A nanobody against DNA polymerase III subunit delta

The starting design is a 115-residue nanobody (VHH), modelled against a largely helical sequence from Paracoccaceae DNA polymerase III subunit delta, possibly a single domain of that protein.

Target sequence: MTLSHPGLATLRRPGLLMQAARHGLAHYRRARLLPRLLGGETRPERALPRLIEAEARLEETRLRGDAAYSIPAHVEMLVALLAEARLAAGRPVG

Starting design: EVQLVESGGGLVQAGESLRLSCAASGSISGFYNVGWYRQPPGKQREGVAAIILELGIEYAESVKGRFAISKANAKNTVYLQMNSLRPEDTAVYYCKVVSTSGSYWGQGTQVTVSS

Predicted starting complex, target first:
Amino acid sequence: MTLSHPGLATLRRPGLLMQAARHGLAHYRRARLLPRLLGGETRPERALPRLIEAEARLEETRLRGDAAYSIPAHVEMLVALLAEARLAAGRPVG
Amino acid sequence: EVQLVESGGGLVQAGESLRLSCAASGSISGFYNVGWYRQPPGKQREGVAAIILELGIEYAESVKGRFAISKANAKNTVYLQMNSLRPEDTAVYYCKVVSTSGSYWGQGTQVTVSS
Repeated sequence: MTLSHPGLATLRRPGLLMQAARHGLAHYRRARLLPRLLGGETRPERALPRLIEAEARLEETRLRGDAAYSIPAHVEMLVALLAEARLAAGRPVG
Repeated sequence: EVQLVESGGGLVQAGESLRLSCAASGSISGFYNVGWYRQPPGKQREGVAAIILELGIEYAESVKGRFAISKANAKNTVYLQMNSLRPEDTAVYYCKVVSTSGSYWGQGTQVTVSS
């Protein structure tokens, strides 16, 4: 993933995959999911780079047609990635 | 390492507009989030506006409809357009980016809105 400008990061994933991930945000439970995906990291600023790397590896398996590739696993990784990106941006002003 | 420089702050009267800029420099592998935050006098820093990876733009409720975050494609620059300014918008404004190498903050630019 390469950025030339702030906010231009895109994952360039199939639209249906991204749509599924966005819908999954409502059900994201970081305490349940992050230990399985990352093995315990909880701070969003530290979790996000790791999720990005892990998601990139899943995308590589999708592109090469790896028999082990799983759409549900990829969606789950993307949900965590997007949720942690929102958390890393900080809390809404209350 | 990313260096962020805010500019465009100043003293204005209520109802006027300002445009803040945040220029990013240095080696950039990628930004995932960019946002504006502010610290009013005697208060804690609070979020104002952000562009979030694949989720788009979010605003604090107190600034919706008055402030707009944007970016310049060619210049590694993020803007905060602040219209209809109020005395309660008085604060030091900071930009923040989240990248593969971590979170970075600018030095801050003062915005003072007099009645």

Residues are numbered sequentially along each chain, not by an antibody scheme. All structures and binding effects here are computed, and none has been measured.

The binder's CDR2 lies against the target's last helix, with I52, L53 and L55 covering a stretch from target L81 to A89. Binder E54 and E58 form salt bridges with target R22 and R86, respectively. In CDR1, Y32 rests against target A9 and I52, while N33 hydrogen-bonds to the backbone of target A85. Framework Y37 and CDR3 K96 bond to the target backbone at A89 and A88. Each candidate changes the binder and is compared with the best design so far.

Taken on its own, Y32N appears to disfavor binding strongly in the prediction. The tyrosine ring lies against target A9 and I52, but with asparagine the binder cannot be placed reliably. A short, polar amide is probably a poor cover for these nonpolar residues. Y32 stays.

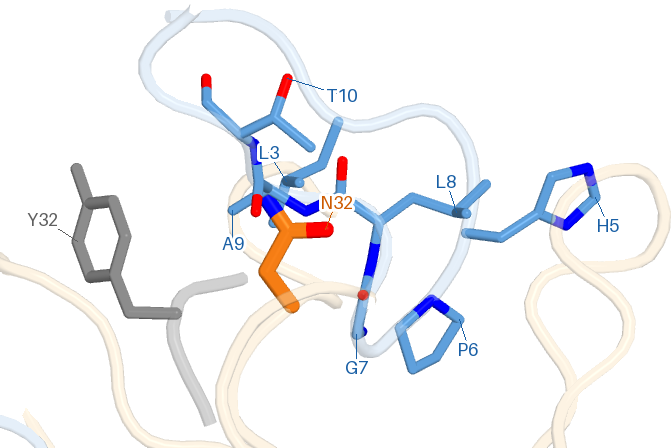
Y32N laid onto the earlier pose near target L8, A9 and T10, with the old side chain gray, the new one orange and target residues blue. Only one of the repeated predictions is pictured each time, with dashes for its possible hydrogen bonds; only those that persist from model to model count as bonds in the text.

For the candidate with F31Y and T100R, the predicted strength of binding grows. F31 only grazes target G7 and A9, whereas Y31 nestles against target L8 and makes a backbone-to-backbone hydrogen bond with A9. In CDR3, position 100 trades a faint contact with target P49 for one with M1. Closer pairing with the target's N-terminal loop may help, although the two effects cannot be separated. Both changes are carried forward.

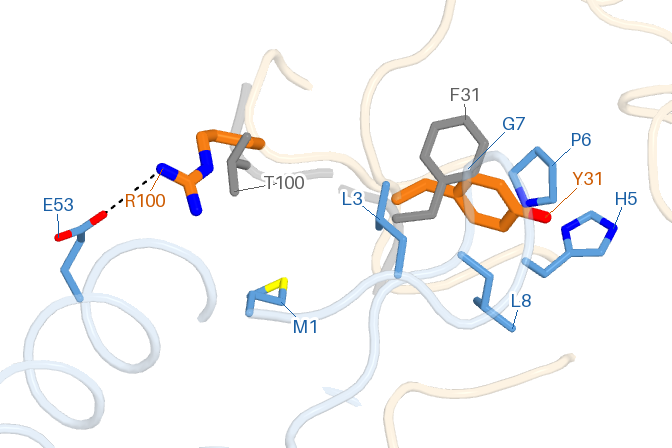
F31Y and T100R, with target M1, G7, L8 and E53 among the residues drawn.

E58W brings a predicted loss in complex formation. The glutamate's salt bridge with target R86 gives way to tryptophan contacts with target A89 and G90, and the binder moves. Y32 leaves target L48, Y37 loses its hydrogen bond to target A89, and E54 loses its backbone bond to target R22. In this setting the new nonpolar contact apparently does not repay those losses, so E58 is retained.

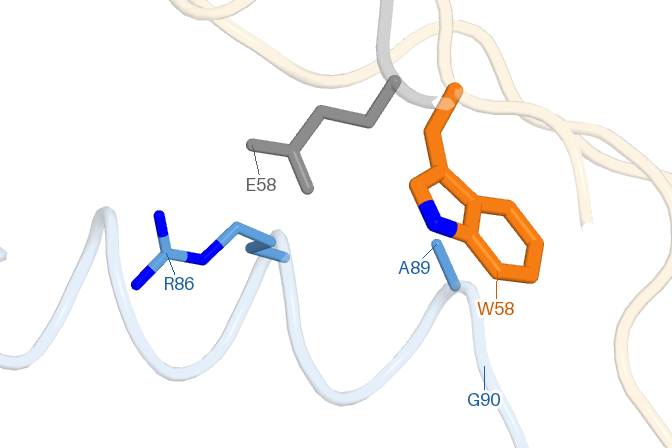
E58W beside target R86, A89 and G90.

The computed effect of G30Y with I52F is highly unfavorable. Binder G30 skims target L3 and G7, and binder I52 fits against target A85, R86 and A89. With both enlarged, no dependable complex emerges. Either ring might crowd the interface, and neither change is kept.

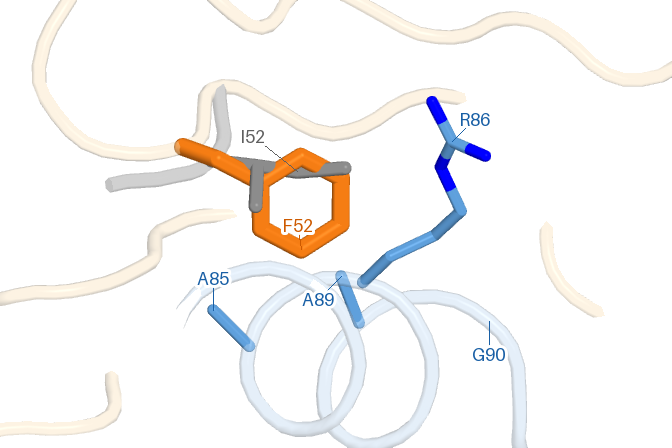
I52F laid onto the earlier pose beside target A85, R86, A89 and G90.

I57P is predicted to make the binder much less potent than the best design so far. I57 has no lasting contact with the target, yet the proline variant has no trustworthy placement. Contacts do not explain this, though proline restricts the backbone and might reshape CDR2. The change is set aside.

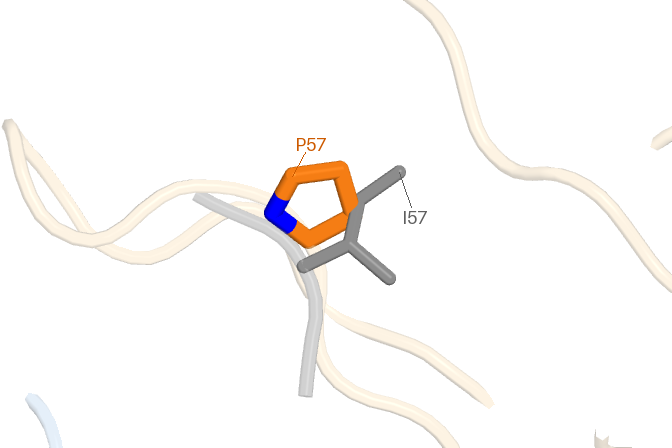
I57P, with no target residue near enough to draw.

Taken together, L53V, I57P and E58W appear to favor binding in the model. L53 has been touching target A9 and I52, while the shorter valine meets target A9 and L11. Position 57 stays clear of the target, and W58 again exchanges the R86 salt bridge for target A89 and G90. As the binder resettles, Y32 leaves target L48 for L11 and L81, and Y37 loses contact with target A89 and bonds to the backbone of A88.

Two of these changes fare poorly alone on the same background, so their effects depend on their neighbors. Valine may allow a fit that accommodates them, but it is never tested alone. All three are carried forward.

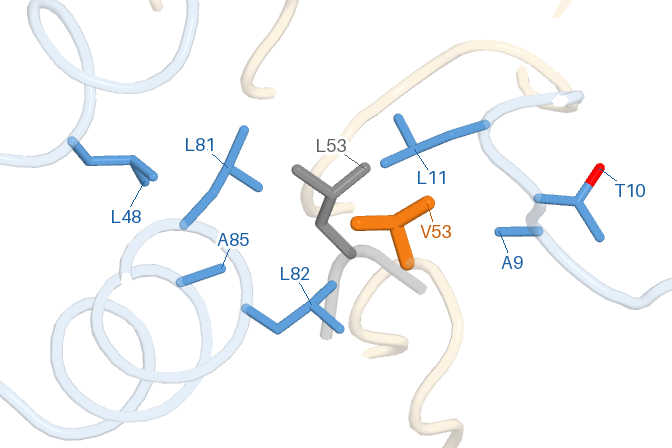
L53V among target A9, T10, L11, L81 and L82.

With S99L, the expected strength of binding increases. Both serine and leucine only brush target I52, but binder Y31 gains contact with target A9. Leucine's own contacts explain little, so the benefit may be indirect, perhaps through the way CDR3 supports CDR1. L99 joins the best design so far.

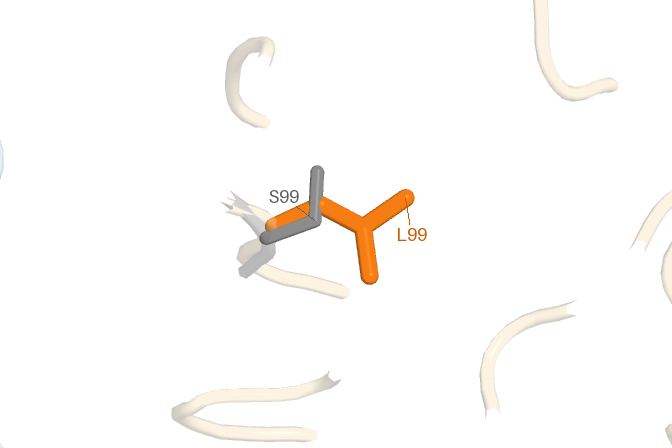
S99L, with no target residue within drawing range.

S103A makes essentially no difference to predicted complex formation. Neither residue holds a contact with the target, which is consistent with the hydroxyl being dispensable for binding. S103 remains.

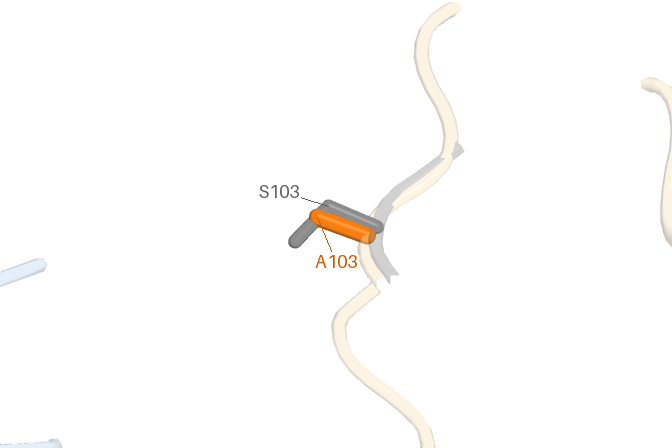
S103A, with no target residue close enough to show.

The modelled effect of G56P on binding is strongly unfavorable. The glycine lightly touches target L8, while the proline keeps no regular contact and the binder is displaced. V53 separates from target A9, and E54 loses both its backbone bond to A9 and its contact with target T10. Glycine permits backbone angles that proline cannot adopt, and CDR2 may need them to present these neighbors. G56 stays.

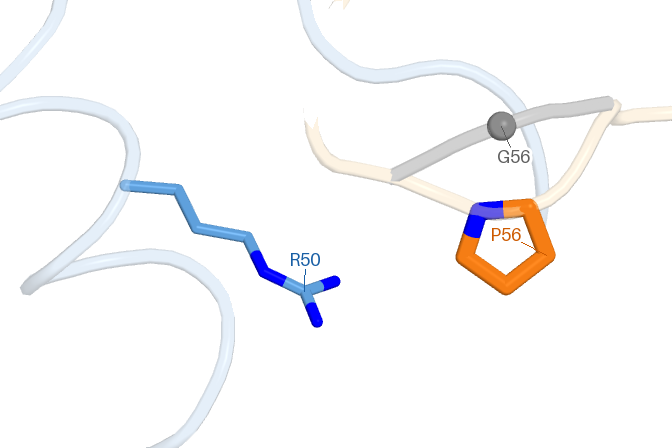
G56P near target R50, with the old binder laid onto the new pose.

E54G is expected to leave the binder far less potent. The glutamate lies among target T10, L11, M18 and L82, hydrogen-bonds to the backbone at A9 and L11, and forms a salt bridge with R22. With glycine the binder relocates, position 54 merely grazes target E53, A54 and R57, and V53 loses target A9 and T10. The glutamate seems to anchor the loop through both shape and charge, and it is retained.

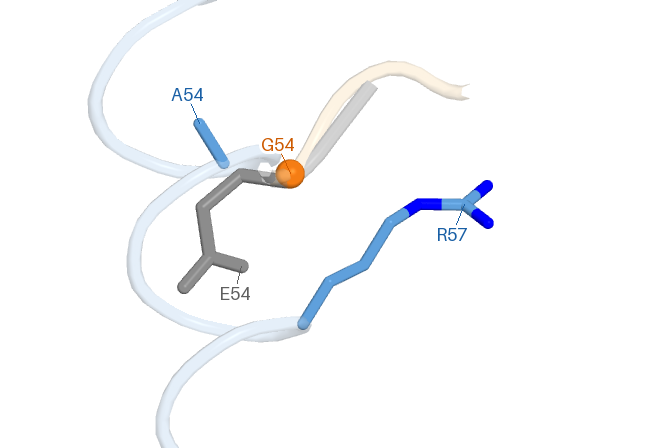
E54G near target A54 and R57, with the old binder laid onto the new pose.

In combination, N33Q, L55V and G56R appear to disfavor predicted binding sharply. N33 bonds to the backbone of target A85, L55 lies against target L25, L82 and R86, and G56 skims target L8. The variant yields no credible complex. A longer amide could misplace the hydrogen bond, valine could fall short, or arginine could strain the loop. None is adopted.

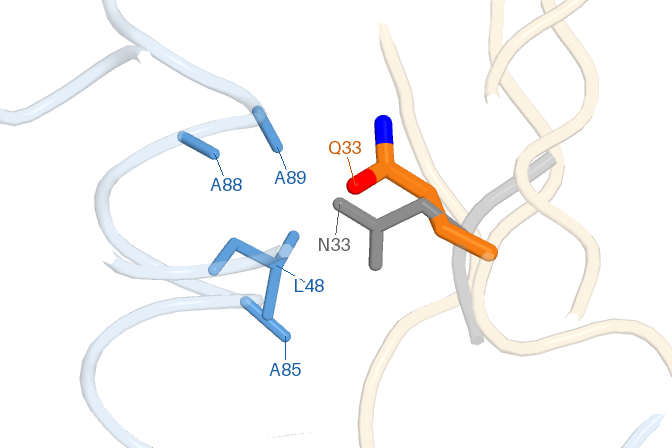
N33Q laid onto the earlier pose near target L48, A85, A88 and A89.

For A50V with V53S and L55I, computed binding strength falls steeply. Binder A50 just reaches target A89, V53 covers target A9 to L11, and L55 meets target L25, L82 and R86. The variant's position is unresolved. Serine gives up nonpolar surface, and the other two changes add branching near the backbone, so any could disturb the fit. All are dropped.

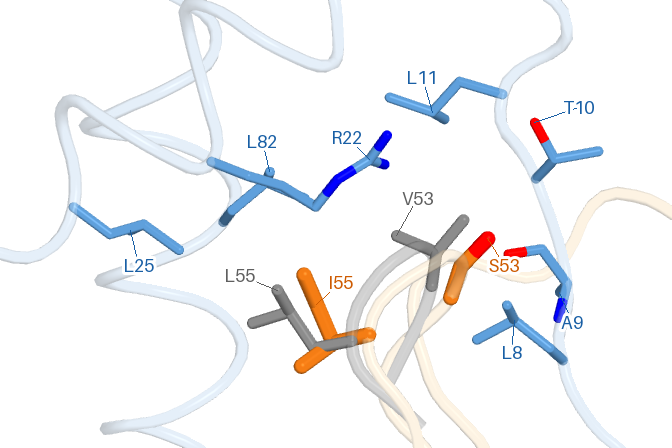
L55I and V53S laid onto the earlier pose near target A9, L11, L25 and L82.

I52L with L55N brings a large predicted loss in complex formation. Binder I52 sits against target A85 and R86, next to the patch under L55, and the variant finds no reliable seat. Leucine alters the shape at one site, while asparagine puts a polar group beside target L25 and L82 at the other. Either may be responsible, and neither is kept.

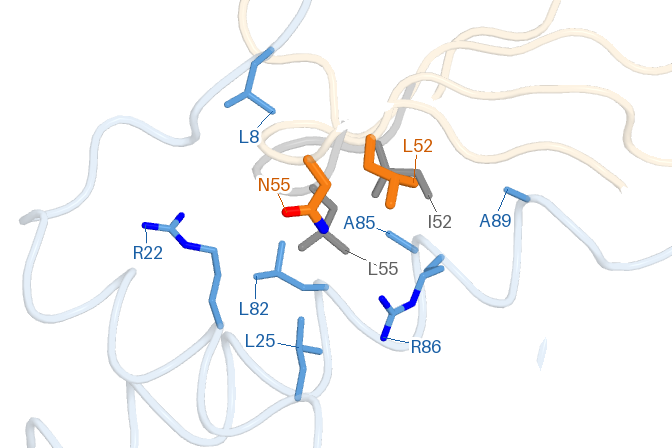
L55N and I52L laid onto the earlier pose near target L25, L82, A85 and R86.

The predicted effect of N33A, G56I and L99R together is very unfavorable, and the binding geometry becomes uncertain. Alanine cannot make a side-chain hydrogen bond to target A85, isoleucine stiffens the glycine position near target L8, and arginine puts a charge where leucine brushes target I52. Their shares in the loss are unknown, and the set is discarded.

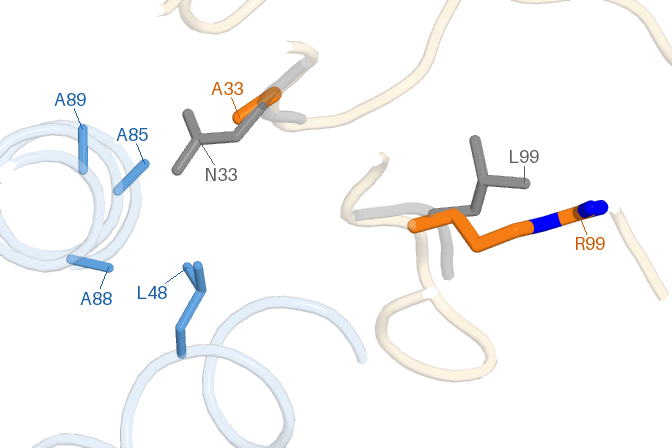
N33A and L99R laid onto the earlier pose, with target L48, A85, A88 and A89.

Y32F, W58R and L99F may render the binder much less potent, according to the prediction. Y32 contacts target L11, I52 and L81, W58 covers target A89 and G90, and L99 grazes target I52. No convincing arrangement replaces these contacts. Arginine might be repelled by target R86, but the lost hydroxyl at 32 or the added bulk at 99 could also matter. None carries forward.

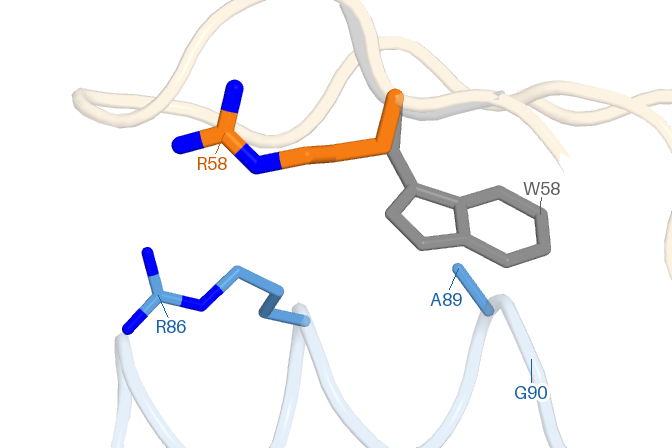
W58R laid onto the earlier pose beside target R86, A89 and G90.

As a group, Y31W, V53A and R100T appear strongly detrimental to modelled binding, leaving no dependable placement. Y31 and V53 both meet the target loop around A9. In the best design so far, R100 stretches along target I52, E53 and A56 and forms salt bridges with target E53 and E60. Threonine has neither that reach nor that charge, though the larger ring at 31 and smaller side chain at 53 may contribute. The changes are not kept.

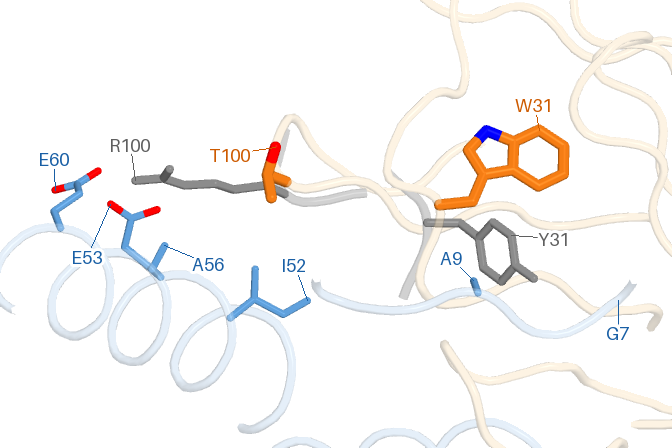
R100T and Y31W laid onto the earlier pose near target A9, I52, E53 and E60.

For the I52T variant, predicted binding weakens greatly. The isoleucine lies against target A85 and R86, whereas with threonine the complex is poorly defined. Threonine keeps the branching but is shorter and polar, which suggests that this site needs well-fitted nonpolar bulk. Binder I52 stays.

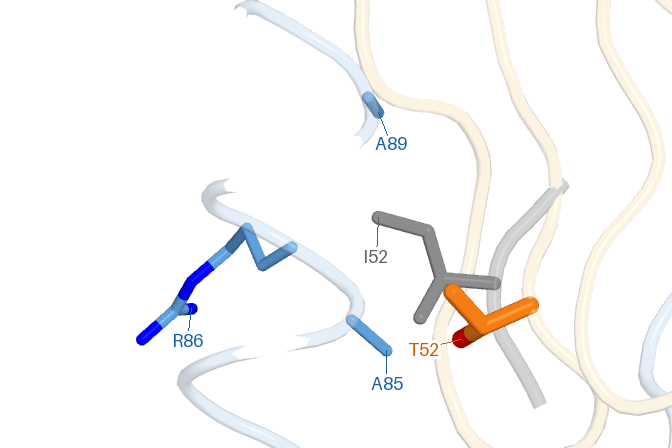
I52T laid onto the earlier pose beside target A85, R86 and A89.

Y32R with A50G causes a large computed loss in complex formation, with no reliable fit. Arginine brings a charge to the nonpolar patch of target L11, I52 and L81, and glycine removes a methyl group that just reaches target A89. The Y32N result makes the tyrosine a plausible cause, but this pair does not isolate it. Neither change is adopted.

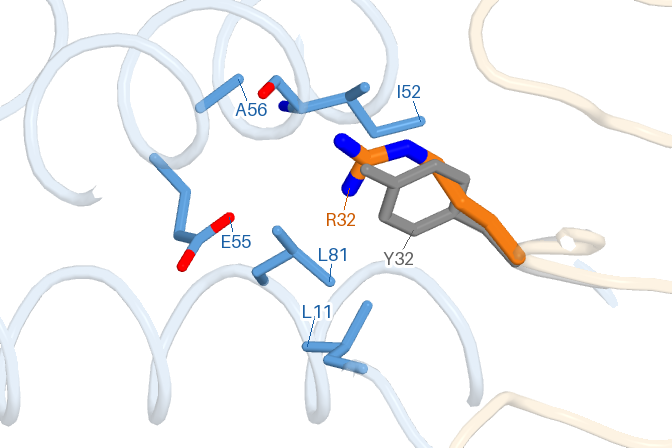
Y32R laid onto the earlier pose near target L11, I52 and L81.

The best design overall is the S99L candidate, which carries F31Y, L53V, I57P, E58W, S99L and T100R. Its interface is modelled with confidence, and its predicted binding is far better than that of the starting design.

Final design: EVQLVESGGGLVQAGESLRLSCAASGSISGYYNVGWYRQPPGKQREGVAAIIVELGPWYAESVKGRFAISKANAKNTVYLQMNSLRPEDTAVYYCKVVLRSGSYWGQGTQVTVSS

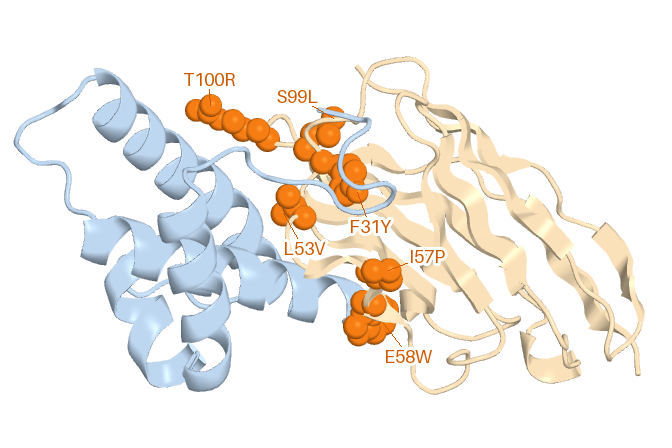
The whole final complex, with the target pale blue, the binder pale orange and the side chains that differ from the start as orange spheres.

Against this target, the predictions favor a closely fitted CDR2. At its center is glutamate at 54, which pairs with target R22 and bonds to the loop backbone at A9 and L11. Around it sit nonpolar side chains: isoleucine at 52 against target A85 and R86, valine at 53 against target A9 to L11, and leucine at 55 against target L25 and L82. Glycine is preferred at 56. Proline at 57 and tryptophan at 58 are favored only when introduced together with V53.

Outside CDR2, the favored design has tyrosine at 32 over target L11, I52 and L81, tyrosine at 31 against target A9, and leucine at 99. Binder N33 and Y37 supply hydrogen bonds to the backbone of target A85 and A88, framework R45 and W105 meet target V93, and R100 offers a long, positive side chain to target E53 and E60. Several of these roles rest on contacts and combined changes alone. The clearest things to avoid, from single changes, are small polar residues at binder positions 32 and 52, proline at 56, and removal of the glutamate side chain at 54.